The target was the bacterial phosphocarrier protein HPr: MRTAKATVADPVGFHLRAAGRIVKLAKTFASDVTVRFSGRSANAKSIMGLASLAADHGSVVELEVAGPDEVAATEALIHLIEVELAHNEKQEG

The starting design was a 66-residue minibinder: SNHNFKKLTPEEFTEAGFLALMLEHPEIGEATFTEILKEAEEKGIKKFSDEFWARVHNRVVERVNQ

In silico complex, binder last:
Amino acid sequence: MRTAKATVADPVGFHLRAAGRIVKLAKTFASDVTVRFSGRSANAKSIMGLASLAADHGSVVELEVAGPDEVAATEALIHLIEVELAHNEKQEG
Amino acid sequence: SNHNFKKLTPEEFTEAGFLALMLEHPEIGEATFTEILKEAEEKGIKKFSDEFWARVHNRVVERVNQ
């Protein structure tokens, strides 16, 4: 099992848009992924679960990743949450 | 997109269908989520219930058909 922290870079937080991208990535991994925030937790493969966390921009979430690809999944999810989600504002039409 | 989305009852609702709708229309989905969240507080709808998510889904469908 691998655990890590990630700071939410998306300007609107873990709403449906960011949650959808996280789910899409998480589903490419075999590992189980749990995201924790403020005493609540969600399955990272559930868009409704993630959005229900209501984690805002700048919030720190905890990842718990367990499975055959847990290292790769953890690194990819941290990169998405902290880096790739921050770049959406430049590409909005 | 290639899909026509329909309004659903809470019993017809699936997470896979919801995900597909939100991935196809992420900006409308985000705006609608925020609106329904405020309305749930005002109307006493349980946040993140099946009814809540069906309302999000159905309003997105309504908007994408406009």

The site on HPr was a largely helical surface, with nonpolar Leu16, Val23, Ile47, Met48 and Ala51 alongside polar His15, Arg17 and Ser46. All structures and binding effects described here were predicted by computation rather than measured.

## Mutant 1

By the model's reckoning, changing binder glutamate 15 to leucine, glutamate 27 to glutamine and glycine 29 to serine gave a much weaker binder. No reliable pose emerged. Glu15 had hydrogen-bonded to target Ser46 and the Ile47 backbone, which leucine's side chain cannot do. That loss was the likeliest cause, since the other positions had only grazed HPr. The start remained the working design.

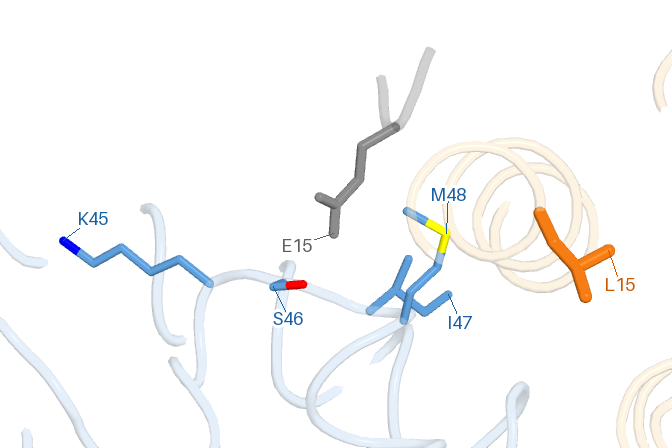
Glutamate 15 to leucine, overlaid on the earlier pose, with the old side chain gray, the new orange, and target Lys45, Ser46, Ile47 and Met48 blue. Here and below, any dashes link polar atoms that lie close in one sampled model; the text counts only contacts that most of the models share.

## Mutant 2

Changing phenylalanine 13 to leucine, glutamate 15 to aspartate and tryptophan 53 to phenylalanine gave what was predicted to be a far better binder. The shorter Asp15 kept the hydrogen bonds to target Ser46 and Ile47 and added one to the Met48 backbone, suggesting a better-placed carboxylate. Leu13 still lay against target Met48. Phe53 retained target Met48 and Ala51 but lost Leu16, while binder Phe48 gained target Ala51 and Ala54. No substitution could be credited alone, and all three entered the working design.

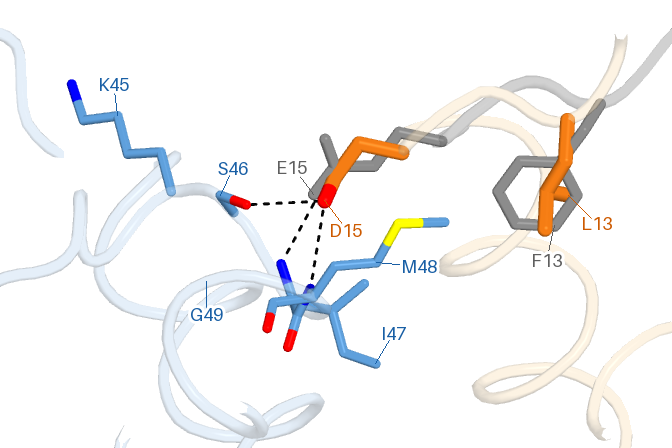
Glutamate 15 to aspartate and phenylalanine 13 to leucine, with target Lys45 through Gly49.

## Mutant 3

With leucine 23 to methionine, phenylalanine 33 to methionine and valine 56 to histidine, modelled engagement of HPr waned sharply. Met33 kept target Leu16 but lost the ring's contacts with His15 and Ala51. Met23 only brushed target Gly20, His56 stayed peripheral, and binder Met22 lost target Ile47. Thinner packing probably explained the decline.

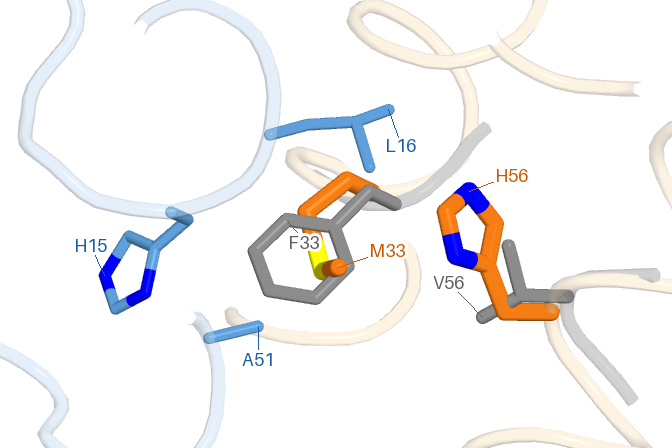
Phenylalanine 33 to methionine and valine 56 to histidine, with target His15, Leu16 and Ala51.

## Mutant 4

Threonine 14 to leucine made for a worse predicted binder. This loop position, formerly just within reach of target Met48, now rested against it, and binder Leu19 gained target Gly20. However, binder Leu13 lost its own contact with Met48, so the new leucine may have displaced a useful neighbour.

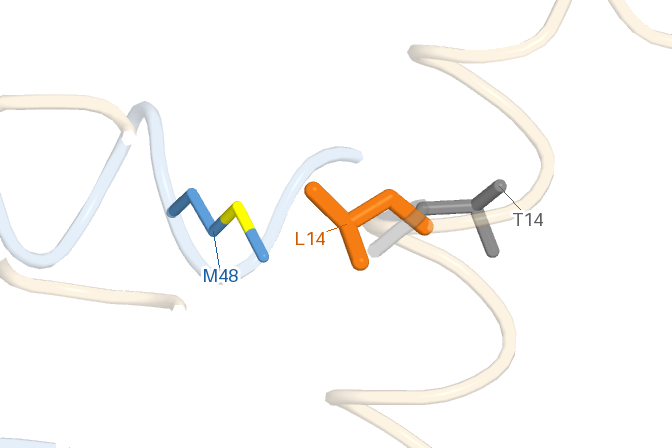
Threonine 14 to leucine, with target Met48.

## Mutant 5

Changing leucine 23 to alanine greatly decreased computed affinity. Leu23, in the first helix, had covered target Gly20, whose lack of a side chain leaves room for a bulky partner. Alanine was presumably too short to fill that space. The binder shifted, leaving Ala23 only grazing target Met48.

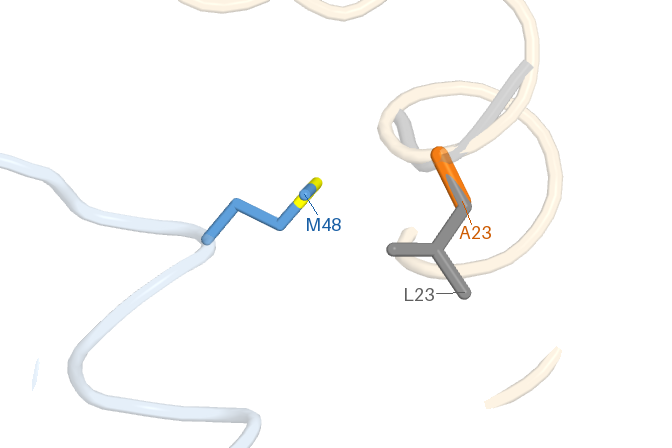
Leucine 23 to alanine, with target Met48 and the old binder overlaid on the new pose.

## Mutant 6

Leucine 19 to lysine yielded a binder expected to grip HPr far less firmly. Leu19 had nestled against target Val23 and Ile47, a nonpolar patch where burying a charge would probably be costly. The binder adopted another pose, with Lys19 touching target Ala51 and hydrogen-bonding to its backbone.

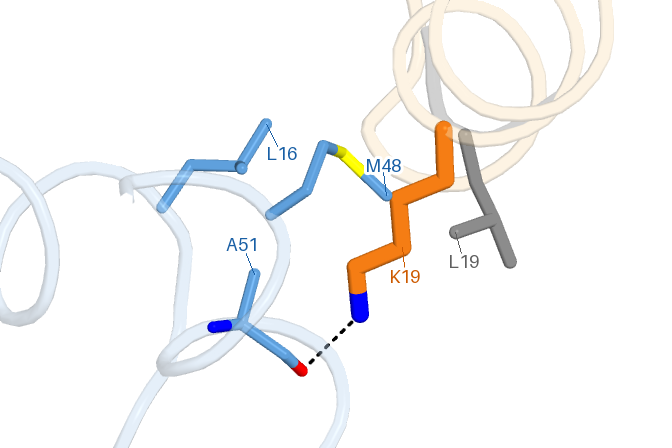
Leucine 19 to lysine in the new pose, with target Leu16, Met48 and Ala51.

## Mutant 7

The model judged the glutamate 30 to isoleucine mutant a much weaker binder. From the second helix, Glu30 had hydrogen-bonded to target His15 and the backbone of Leu16 and Arg17. A carboxylate suits backbone amide donors, whereas a hydrocarbon cannot accept their bonds, which may explain why no convincing complex formed.

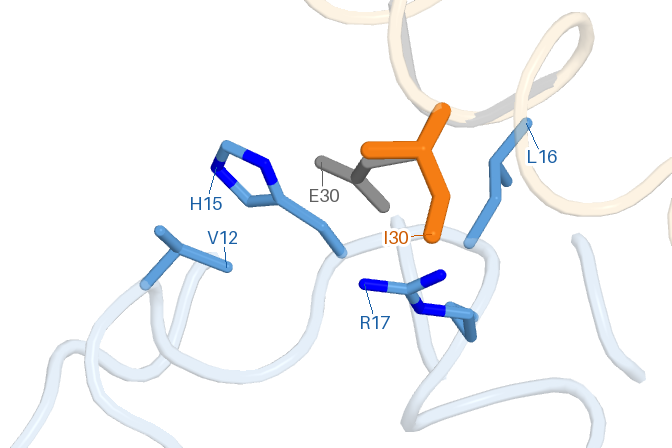
Glutamate 30 to isoleucine on the earlier pose, with target Val12, His15, Leu16 and Arg17.

## Mutant 8

Leucine 13 to phenylalanine, leucine 23 to serine and leucine 37 to glutamate together gave a far poorer binder in the prediction. In a different pose, position 13 moved from target Met48 to Leu16, and position 23 left target Gly20 to skim Met48. Position 37, previously without steady contact, brushed target Lys24 and Lys27. Shrinking Leu23 was a plausible cause, given the alanine result, but was not isolated here.

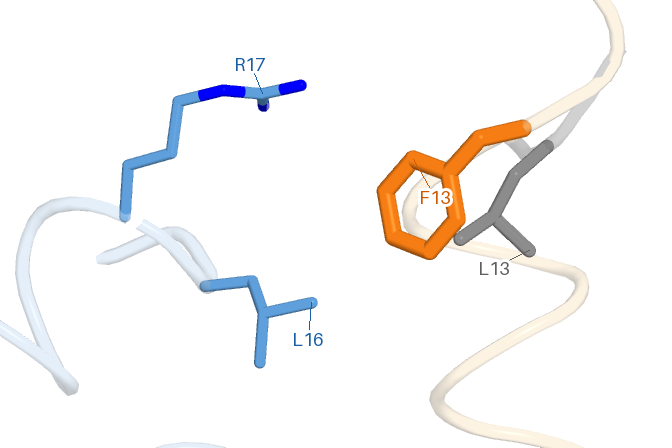
Leucine 13 to phenylalanine in the new pose, with target Leu16 and Arg17.

## Mutant 9

On changing glutamate 30 to tryptophan, predicted engagement fell steeply. The binder could not be placed reliably. Like isoleucine, the bulky indole could not reproduce the carboxylate's bonds to target His15 and the adjoining backbone, and extra surface apparently did not compensate.

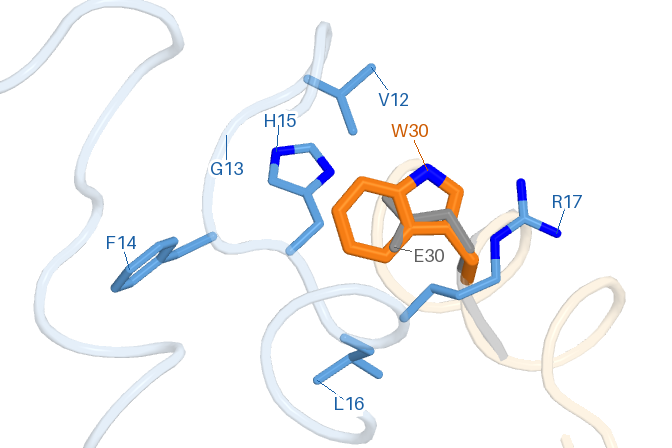
Glutamate 30 to tryptophan on the earlier pose, with target Val12 through Arg17.

## Mutant 10

Threonine 14 to methionine made for a far worse modelled binder. No dependable pose was found, although Thr14 had scarcely touched target Met48, so the contacts did not explain the result. Together with the leucine mutant, it hinted that threonine helped shape the binder's loop.

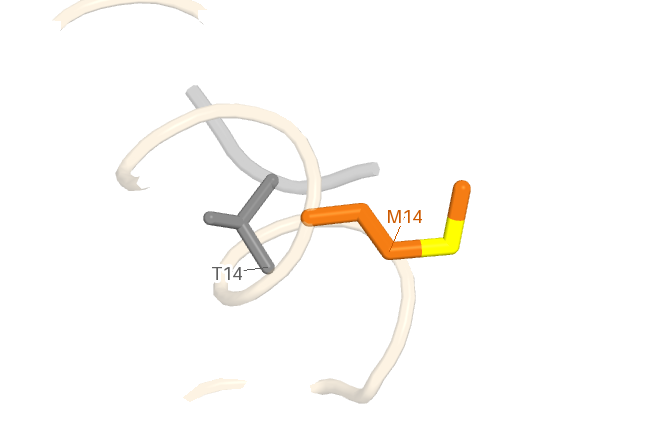
Threonine 14 to methionine on the earlier pose, with no target residue close enough to draw.

## Mutant 11

Changing proline 26 to lysine, glutamate 30 to glutamine and phenylalanine 53 to leucine greatly decreased predicted affinity. The pose became uncertain. Pro26 had only grazed target Arg17, but glutamine removed the charge beside target His15, and leucine removed the ring against target Met48 and Ala51. Their separate effects could not be distinguished.

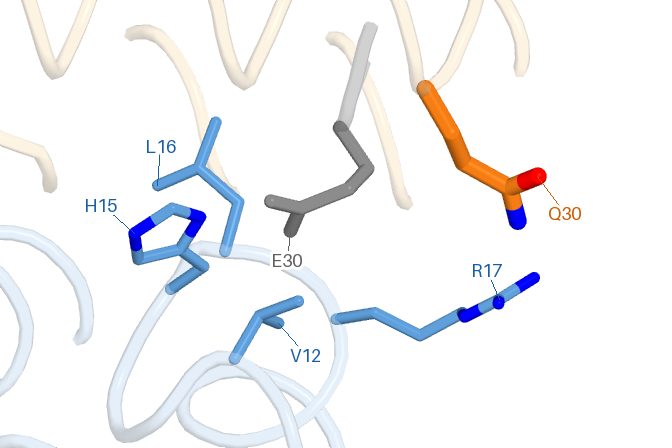
Glutamate 30 to glutamine on the earlier pose, with target Val12, His15, Leu16 and Arg17.

## Mutant 12

Phenylalanine 53 to isoleucine yielded a binder computed to hold HPr much less firmly. Phe53 had reached from the third helix to target Met48 and Ala51, and without it no clear binding mode emerged. Tryptophan had also reached both, suggesting that a broad aromatic face fitted better than a short, branched chain.

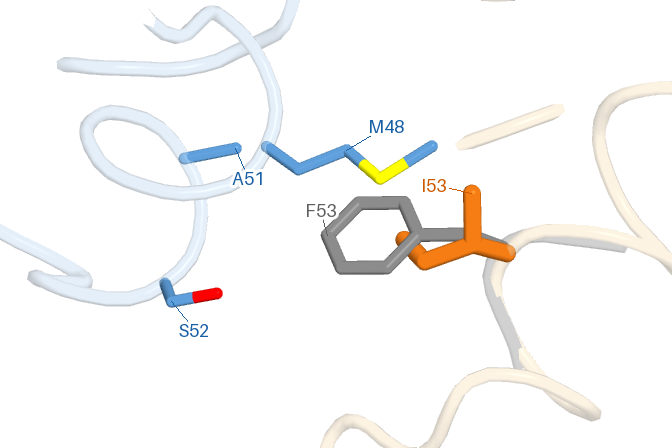
Phenylalanine 53 to isoleucine on the earlier pose, with target Met48, Ala51 and Ser52.

## Mutant 13

By the model's estimate, leucine 23 to glutamate, histidine 57 to glutamine and valine 60 to threonine produced a weaker binder. Glu23 traded packing against target Gly20 for a salt bridge with target Lys24. Binder Asp15 gained packing against target Met48 while binder Leu13 lost it, and positions 57 and 60 made no lasting contact before or after. The salt bridge perhaps repaid only part of the lost packing.

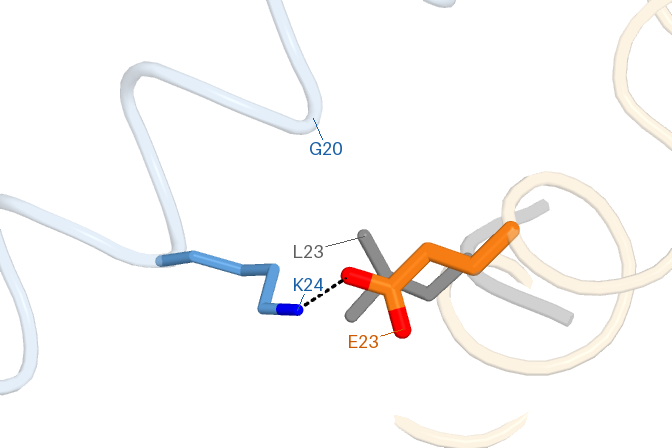
Leucine 23 to glutamate, with target Gly20 and Lys24.

## Mutant 14

Aspartate 15 to tyrosine was predicted to give a far poorer binder. The hydrogen bonds to target Ser46 and the Ile47 and Met48 backbone disappeared. In a new pose, Tyr15 lay against target His15, Leu16 and Ala51 and hydrogen-bonded to the Ala51 backbone. The large, neutral ring apparently could not replace a compact carboxylate.

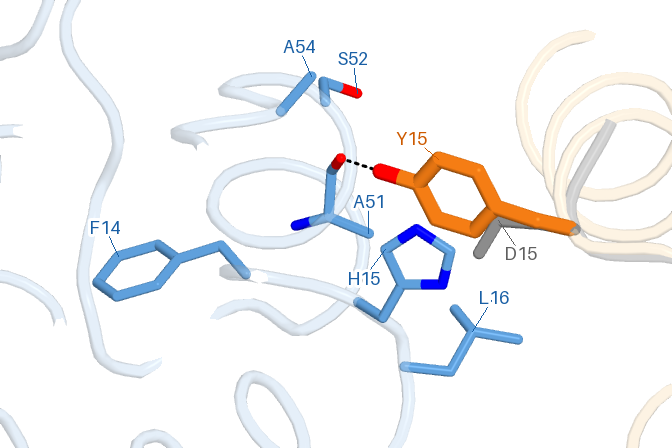
Aspartate 15 to tyrosine in the new pose, with target His15, Leu16, Ala51 and their neighbours.

## Mutant 15

With leucine 19 to phenylalanine, glutamate 30 to serine and leucine 37 to methionine, computed engagement dropped greatly. No trustworthy pose remained. Serine was probably too short to bond with target His15 and the nearby backbone, while phenylalanine may have crowded target Val23 and Ile47. Leu37 had lacked steady contact, but no single cause could be assigned.

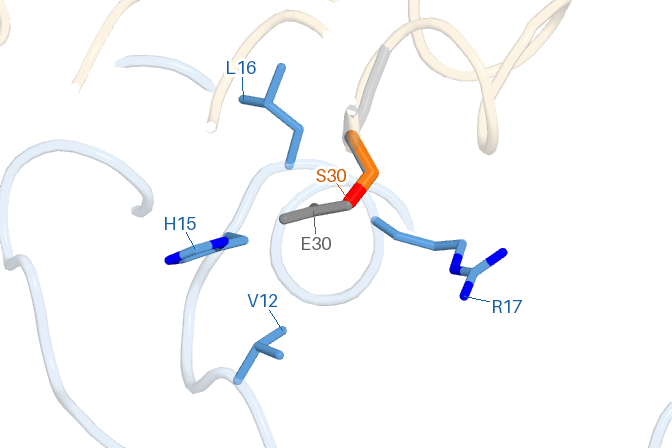
Glutamate 30 to serine on the earlier pose, with target Val12, His15, Leu16 and Arg17.

## Mutant 16

Methionine 22 to isoleucine made for a better predicted binder than the working design, which was still mutant 2. Both side chains reached from the first helix to target Leu16 and Ile47, so the contacts alone did not explain the gain. The less flexible isoleucine may have given up less freedom on binding. The substitution was kept.

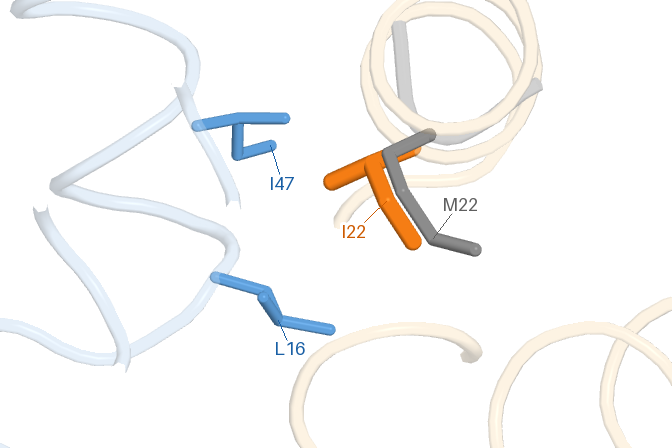
Methionine 22 to isoleucine, with target Leu16 and Ile47.

## What the predictions favored

Mutant 16 was the best design overall, carrying Leu13, Asp15, Ile22 and Phe53, and was predicted to bind far better than the start: SNHNFKKLTPEELTDAGFLALILEHPEIGEATFTEILKEAEEKGIKKFSDEFFARVHNRVVERVNQ

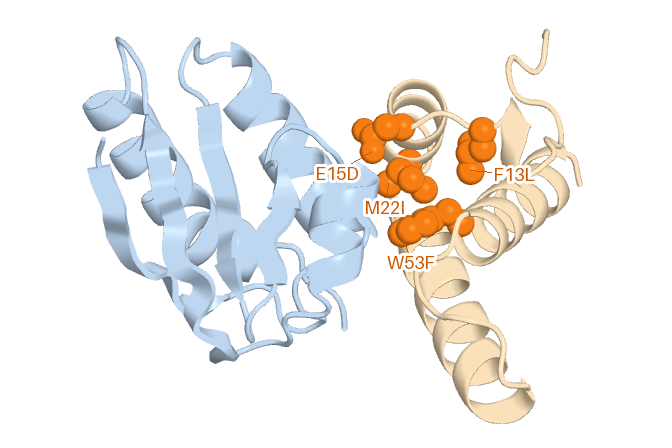
The final complex, with the target pale blue, the binder pale orange and side chains that differ from the start as orange spheres.

The predictions favored acidic anchors flanking a nonpolar centre. Binder Asp15 bonded to target Ser46 and the Ile47 and Met48 backbone, while binder Glu30 bonded to target His15 and the Leu16 and Arg17 backbone. Every mutant lacking either carboxylate fared much worse.

Branched aliphatic side chains suited binder positions 19, 22 and 23, which together covered target Leu16, Gly20, Val23 and Ile47. An aromatic ring suited position 53, against target Met48 and Ala51. Binder Leu13, Phe18, Phe33 and Phe48 completed the packing, although none was tested alone.

The changes to avoid in the binder were removing either anchor's charge, placing lysine at position 19, shrinking Leu23, losing the ring at position 53, and replacing Thr14 with a larger nonpolar residue. New contacts generally did not make up for disturbing this arrangement.